Sequence changes in a nanobody designed against ribosomal protein bS20

The target was small ribosomal subunit protein bS20 from a Clostridiales bacterium.

Target sequence: MPNIVSAKKRVQVAKIKTLRNNMIRSSYKSAIRKFEEALLTKDLNLVETNFKNAISKIDKAKSKGVLKANTAARKKATLARKLNNNAK

Starting nanobody, numbered sequentially like the target: QVQLQESGGGLVQAGGSLRLSCAASGTISNIYYMGWYRQAPGKERELVASIYFHVLIEYADSVKGRFTISRDNAKNTVYLQMNSLKPEDTAVYYCAVGVLFGGDIIRIFAYWGQGTQVTVSS

Computed backbone of the complex, before any changes:
């Protein structure tokens, strides 16, 4: 019965990893949304704080393997572009 | 208002190195961006390297691995370390600084240096 025990252990590990990855995705997506919302305010400190946090969460997602390097770079470039295009 | 003083350009042989400096002074609160652009004769000005809020660094593909941007917060100075220089890097290099201004809406003011010539001989 050794293969049955190994199969259960692999399923449990995959389930835990899936839950962790979903939390990491939610974290960077929330941070991006908060930065975008800060751009609609007049609060310069909030814009800076939320930009830094969004970069940090994207980098964490990359380091945990949730985002590929090119995807993480593209998401960060998009944040920079939104900041620059907020010049009115 | 912001004053920019660039230095460090010059003539260098291919394979050599130069370090550009740009010191920002004046009303320099809320700097969100510091960067370097270059313009070769007959070409459009192009981005070389940039830093956003000390946390996001971006490079042009043509300089990745050879150029390094850095910032000294105490001096409000940005640097461009240029290694393994090629004749194609010959251009006037401009420092650029972006400042956020908060009023009814957030606005950006951009300031440019006068430029410094970099010439790379073969």
């Amino acid at each position: 019965m050794p293969n049955i025990v190994s199969a259960k252990k692999r399923v449990q590990v995959a389930k835990i990893k899936t839950l962790r990855n979903n939390m990491i995705r939610s974290s960077y997506k929330s941070a991006i949304r908060k930065f975008e919302e800060a751009l609609l305010t007049k609060d310069l400190n909030l814009v800076e704080t939320n930009f830094k946090n969004a970069i940090s969460k994207i980098d964490k997602a990359k380091s945990k393997g949730v985002l590929k390097a090119n995807t993480a770079a593209r998401k960060k470039a998009t944040l920079a572009r939104k900041l620059n295009n907020n010049a009115k | 208002q912001v004053q920019l003083q660039e230095s460090g350009g010059g003539l260098v042989q291919a394979g050599g190195s130069l370090r550009l400096s740009c010191a920002a002074s004046g009303t320099i609160s809320n700097i969100y961006y510091m960067g370097w652009y270059r313009q070769a004769p007959g070409k459009e000005r192009e981005l070389v390297a940039s830093i956003y809020f000390h946390v996001l660094i971006e490079y042009a593909d043509s300089v990745k691995g050879r150029f390094t941007i850095s910032r000294d917060n105490a001096k409000n100075t940005v640097y461009l370390q240029m290694n393994s220089l090629k004749p194609e890097d010959t251009a006037v290099y401009y420092c650029a600084v972006g400042v956020l201004f908060g009023g009814d809406i957030i606005r950006i003011f951009a300031y440019w240096g006068q430029g410094t010539q970099v010439t790379v001989s073969s």

All structures and binding effects described here were computed, not measured.

If Y32I and L56E were made in the starting nanobody, the first parent, binding would probably be severely compromised. Y32 in CDR1 had touched target L83 and hydrogen-bonded to N84, while L56 in CDR2 lay against target F51, I55 and K76. The mutant could not be placed reliably. Isoleucine lacks the hydroxyl and glutamate brings charge to a largely nonpolar patch, so either could have been responsible.

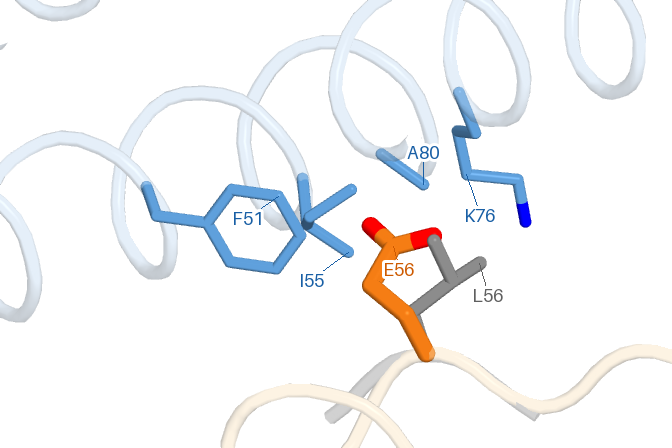
L56E overlaid on the parent's pose near target F51, I55, K76 and A80, with the old side chain gray, the new one orange and target residues blue. The close-ups each come from a single predicted structure, whose polar contacts are dashed; the text counts only contacts that most of the models share.

L56S with G103K was evaluated for its effect on binding, and the prediction was strongly unfavorable. No dependable binding mode emerged. Serine would cover little of target F51 and I55, and lysine would add bulk and positive charge where G103 in CDR3 had grazed target K42.

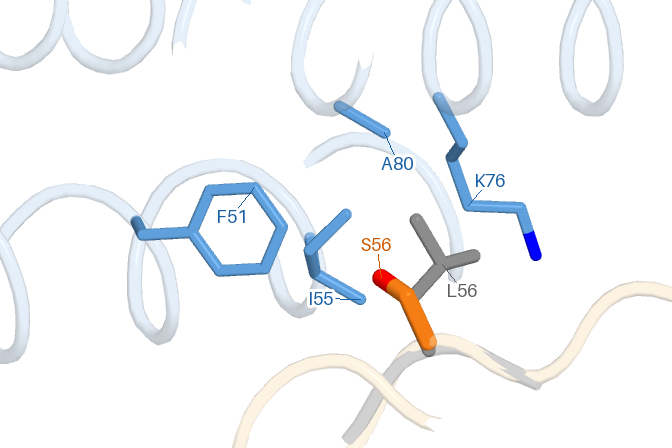
L56S overlaid on the parent's pose near target F51, I55, K76 and A80.

With Y32F and A110S applied, binding was expected to go down. F32 still met target L83 but lost the hydrogen bond to N84. CDR3 position 110 made no lasting contact with either side chain, so the missing hydroxyl was the likelier cause, although it was not tested alone.

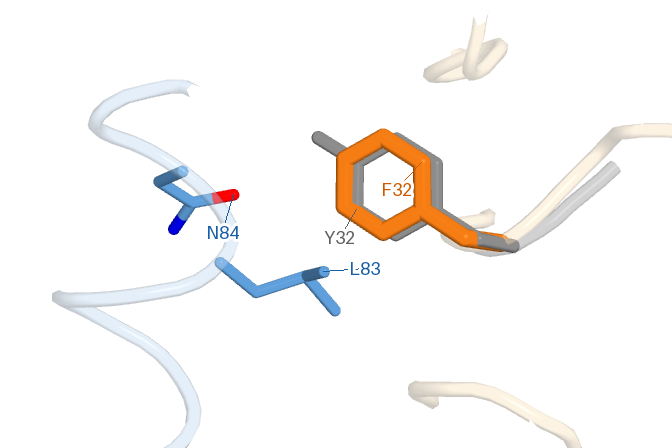
Y32F beside target L83 and N84.

Modeling suggested that, upon L56N and L100Y, the binder lost much of its affinity. The mutant's position on the target was uncertain. Asparagine would again put a polar group against target F51 and I55, and tyrosine may have been too large where L100 in CDR3 had rested on target L44.

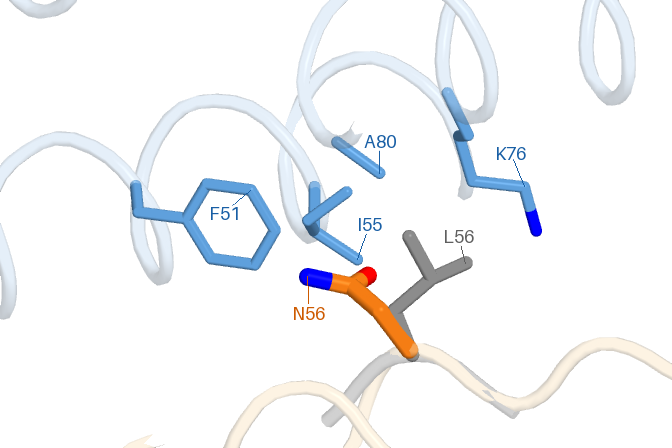
L56N overlaid on the parent's pose near target F51, I55, K76 and A80.

If F101Y were made, binding would probably be about the same. Both rings at this CDR3 position only brushed target L44, which presumably left the added hydroxyl little to gain or disturb. The starting design remained the parent.

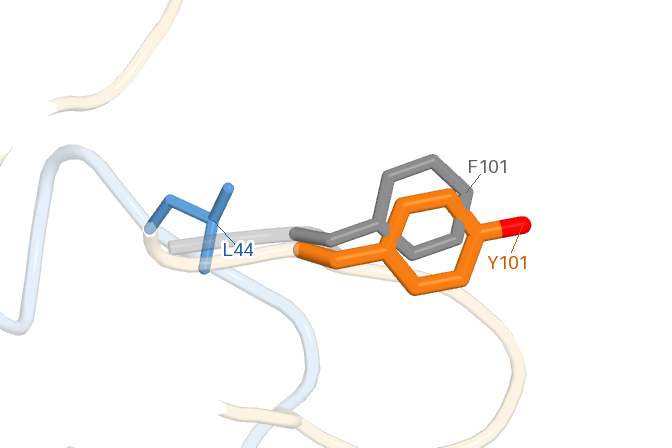
F101Y beside target L44.

For the CDR2 pair Y52L and V55T, the computed verdict on binding was strongly unfavorable. Y52 had lain against target F51, A80 and N84 and hydrogen-bonded to N84, and V55 had touched target F51, K52 and I55. No convincing complex was obtained. Leucine could not supply that hydrogen bond, and threonine made a nonpolar contact partly polar.

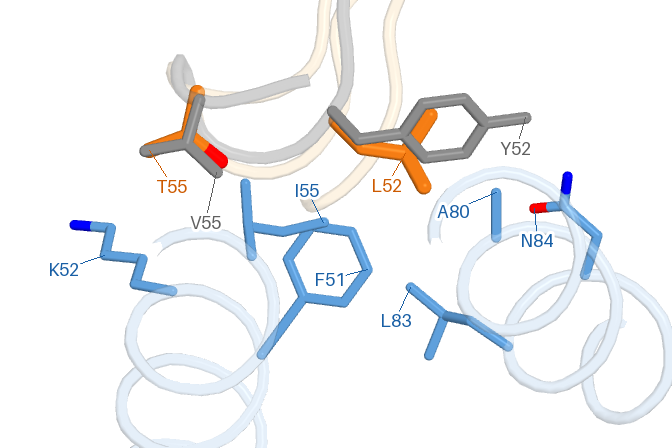
Y52L and V55T with target F51, K52, I55, A80, L83 and N84.

With F53Y and G103N introduced, binding was predicted to fall sharply. F53 in CDR2 had sat against target E48, F51 and L83, and the mutant found no well-defined placement. The added hydroxyl may have been buried without a partner, or CDR3 may have needed the flexibility of G103.

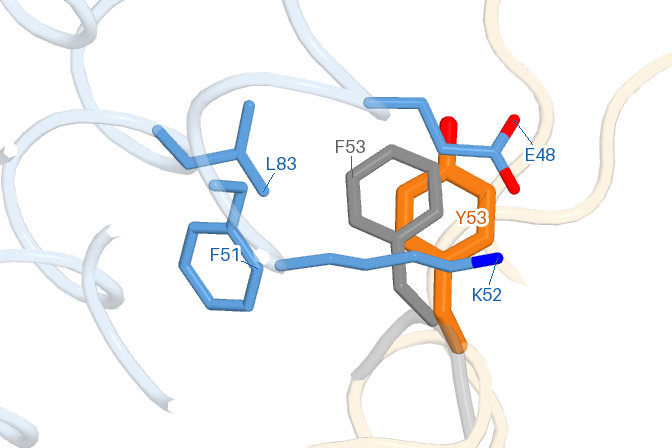
F53Y overlaid on the parent's pose near target E48, F51, K52 and L83.

Upon the CDR1 changes N30K and Y33R, the modeled binder gained affinity. N30 had touched only target L44. The longer, positively charged K30 kept that contact, hydrogen-bonded to target N45 and formed a salt bridge with E48. R33 just reached target N84, whereas Y33 had made no persistent contact. The contacts pointed toward lysine, but its contribution was not isolated. This mutant became the parent.

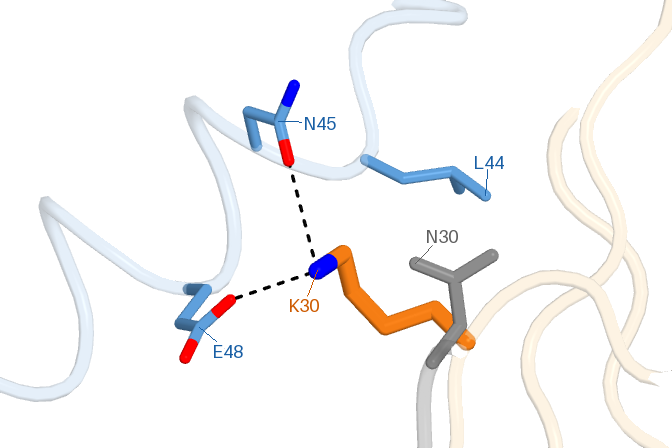
N30K with target L44, N45 and E48.

If Y52R and I108V were made in this new parent, binding would probably be greatly weakened. The model settled on no clear arrangement. Arginine would replace the ring against target F51 and A80 with a flexible, charged chain, and valine would shorten the CDR3 side chain that touched target A87.

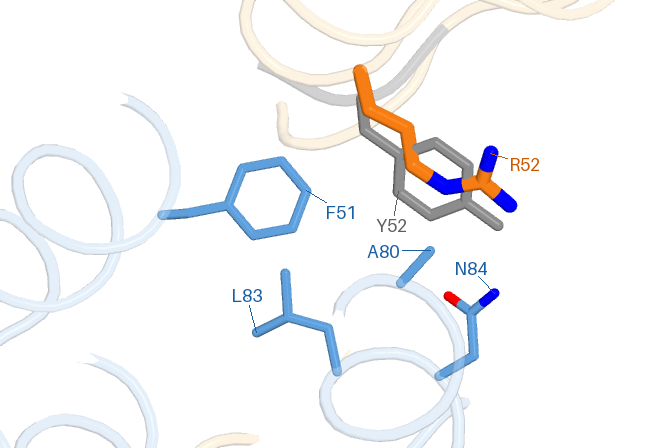
Y52R with target F51, A80, L83 and N84.

G102A was assessed alone, and its predicted effect on binding was favorable. G102 in CDR3 had only skimmed target L44, whereas A102 sat against both K42 and L44, although binder I106 lost its contact with K42. The methyl group may have filled a small gap or steadied the loop. The change was carried forward.

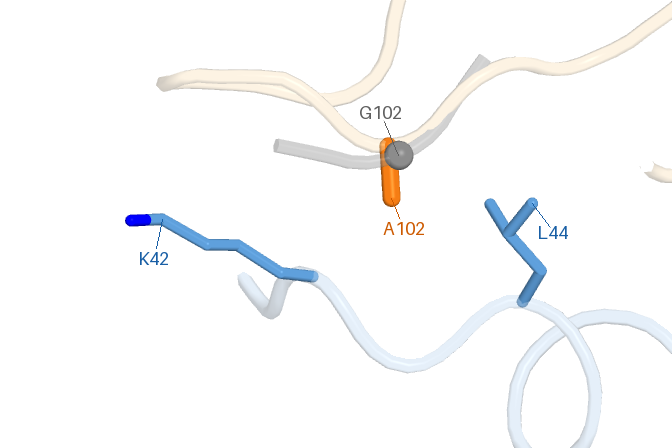
G102A beside target K42 and L44.

With F53W and I106V added, binding was expected to go up. W53 met the same target residues as F53 had in the parent, E48, F51, K52 and L83, with a broader ring. In CDR3, I106 had touched target L39, T41 and L44. V106 instead lay against K42, D43, L44 and V47, and its backbone hydrogen-bonded to the T41 backbone and to N86. Binder I105 gained contact with target L40, and binder R107 bonded to the backbone of target N86.

In exchange, K30 lost its salt bridge, L56 left target F51 and A102 loosened from target L44. The smaller valine may have let CDR3 settle closer, but the two changes were not tested separately. Both passed into the new parent.

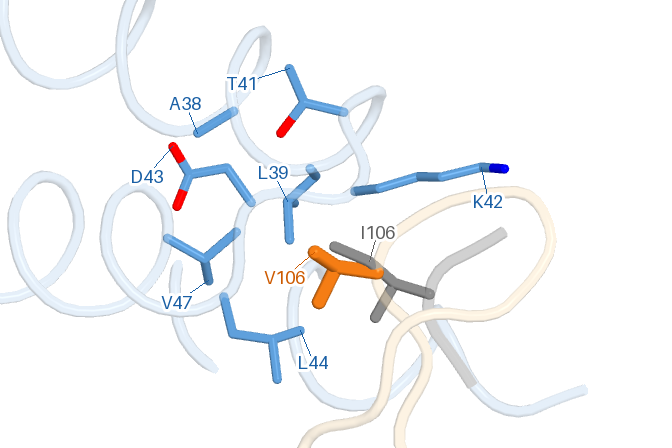
I106V with target A38, L39, T41, K42, D43, L44 and V47.

Modeling indicated that, upon K30N and W53Y, affinity dropped steeply. No trustworthy complex was found. K30, by then touching only target L44, had reverted to the starting residue, and W53 had given up its broad ring against target F51 and L83. Both mutants with Y53 had thus fared badly, suggesting a poorly tolerated hydroxyl, though each carried a second change.

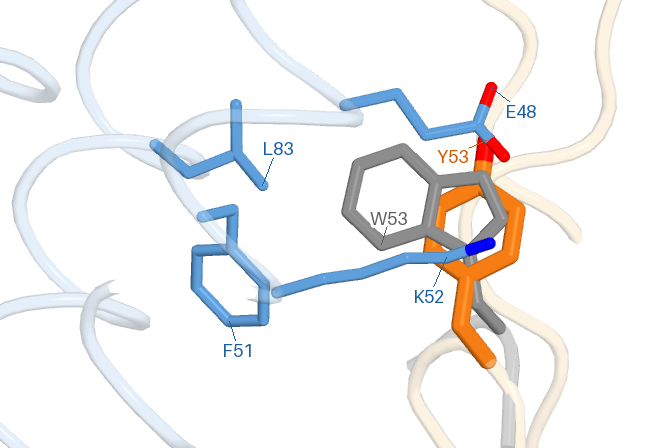
W53Y overlaid on the parent's pose near target E48, F51, K52 and L83.

If K30Y and V106D were made, binding would probably be badly impaired. The binder's placement was unresolved. Aspartate would put a charge against target L44 and V47, and near the like-charged D43, where valine had fitted. Tyrosine at position 30 might also have crowded target L44.

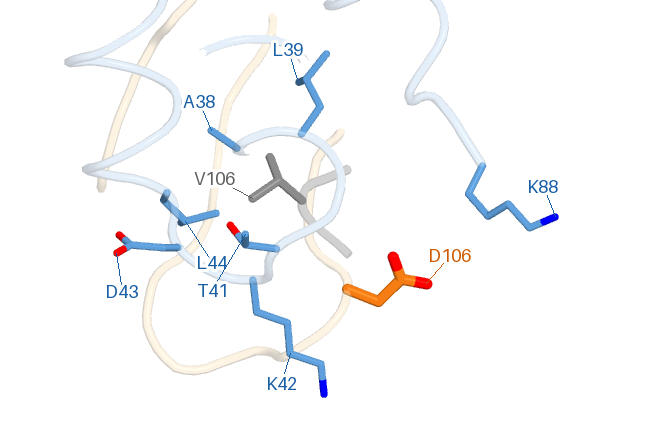
V106D overlaid on the parent's pose near target A38, L39, T41, K42, D43, L44 and K88.

Y32D with A102L was evaluated, and the predicted effect on binding was highly unfavorable. The mutant did not dock in a credible way. Aspartate would remove the ring from target L83 and was probably too short to reproduce the bond to N84. Leucine may have been too bulky where A102 lightly touched target K42 and L44.

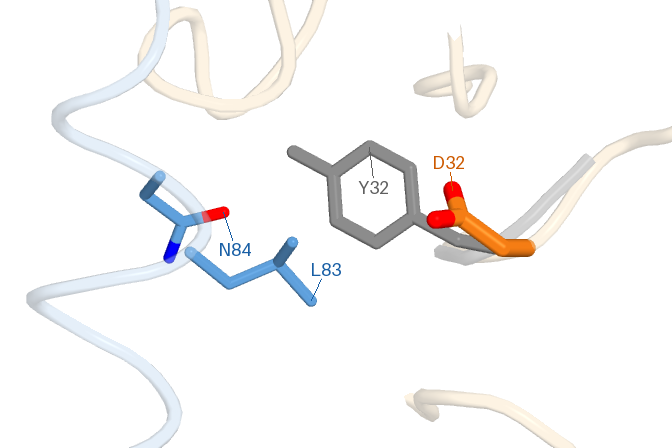
Y32D overlaid on the parent's pose near target L83 and N84.

With Y52F and L56I applied, binding was predicted to decline markedly. F52 kept target F51 and A80 and also touched L83 and N84, but the hydrogen bond to N84 was gone. I56 reached target F51 and I55 as well as K76, and K30 recovered its salt bridge with target E48. However, W53 lost target L83, V106 lost target D43, and R107 lost its bond to target N86. The added contacts apparently could not offset these losses.

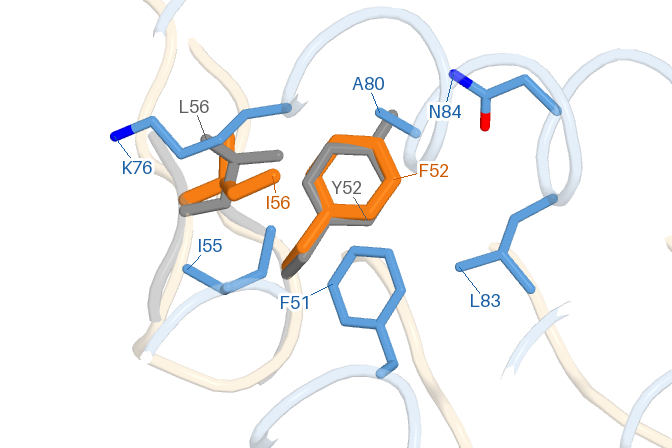
Y52F and L56I with target F51, I55, K76, A80, L83 and N84.

Upon Y52L and V55I, the binder's modeled affinity fell substantially. L52 retained target F51 and A80 without the hydrogen bond to N84, and binder I55 met the same residues as V55. The K30 salt bridge returned, Y32 bonded to the backbone of target L83 and R33 touched target N84, but V106 and R107 both lost their bonds to target N86. Every replacement of Y52 had fared poorly, consistent with a need for its ring and hydroxyl together, although none was made alone.

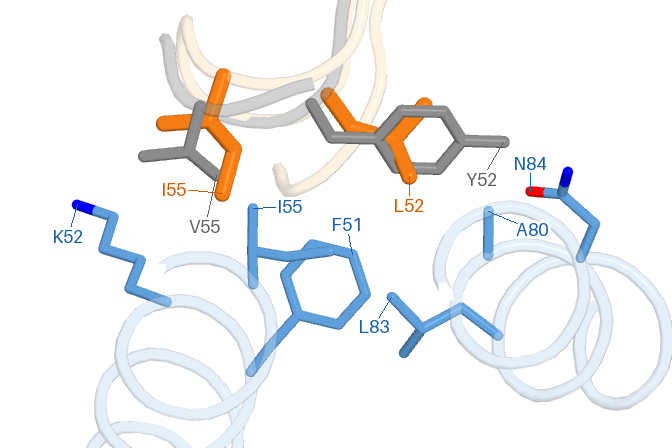
Y52L and V55I with target F51, K52, I55, A80, L83 and N84.

The best design overall carried N30K, Y33R, F53W, G102A and I106V. Its interface was modeled with confidence, and its predicted binding was far better than that of the starting nanobody.

Final sequence: QVQLQESGGGLVQAGGSLRLSCAASGTISKIYRMGWYRQAPGKERELVASIYWHVLIEYADSVKGRFTISRDNAKNTVYLQMNSLKPEDTAVYYCAVGVLFAGDIVRIFAYWGQGTQVTVSS

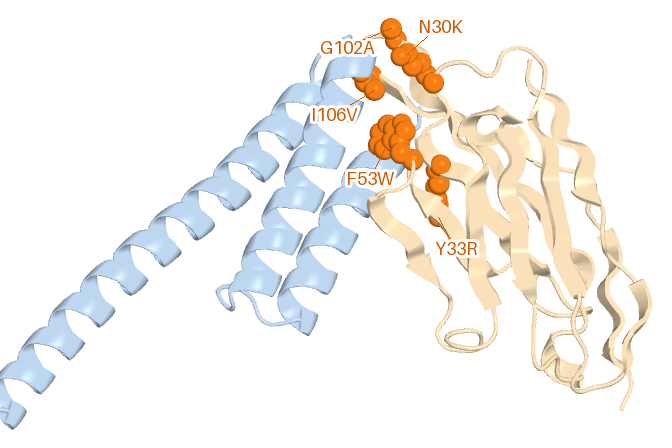
The whole final complex, with the target pale blue, the binder pale orange and side chains that differ from the start as orange spheres.

The predictions favored a binder that covered the helical surface around target F51, I55, A80 and L83 with aromatic and aliphatic side chains: tyrosines at 32 and 52 to hydrogen-bond to target N84, tryptophan or phenylalanine at 53, valine at 55 and leucine at 56. Around target L40 to V47, they favored nonpolar CDR3 residues, namely L100, I105, a small A102 and a compact V106. Backbone-mediated bonds from V106 and R107 to target T41 and N86, and I108 against target N84 and A87, completed that side. K30 with R33 was also favored, although the lysine's salt bridge was absent from the best design and did not rescue mutants in which it returned.

The changes to avoid, with the caveat that all were tested in pairs, were loss of either tyrosine hydroxyl, tyrosine at 53, polar or charged residues at 55, 56 or 106, bulkier residues at 100 or 102, and replacement of G103.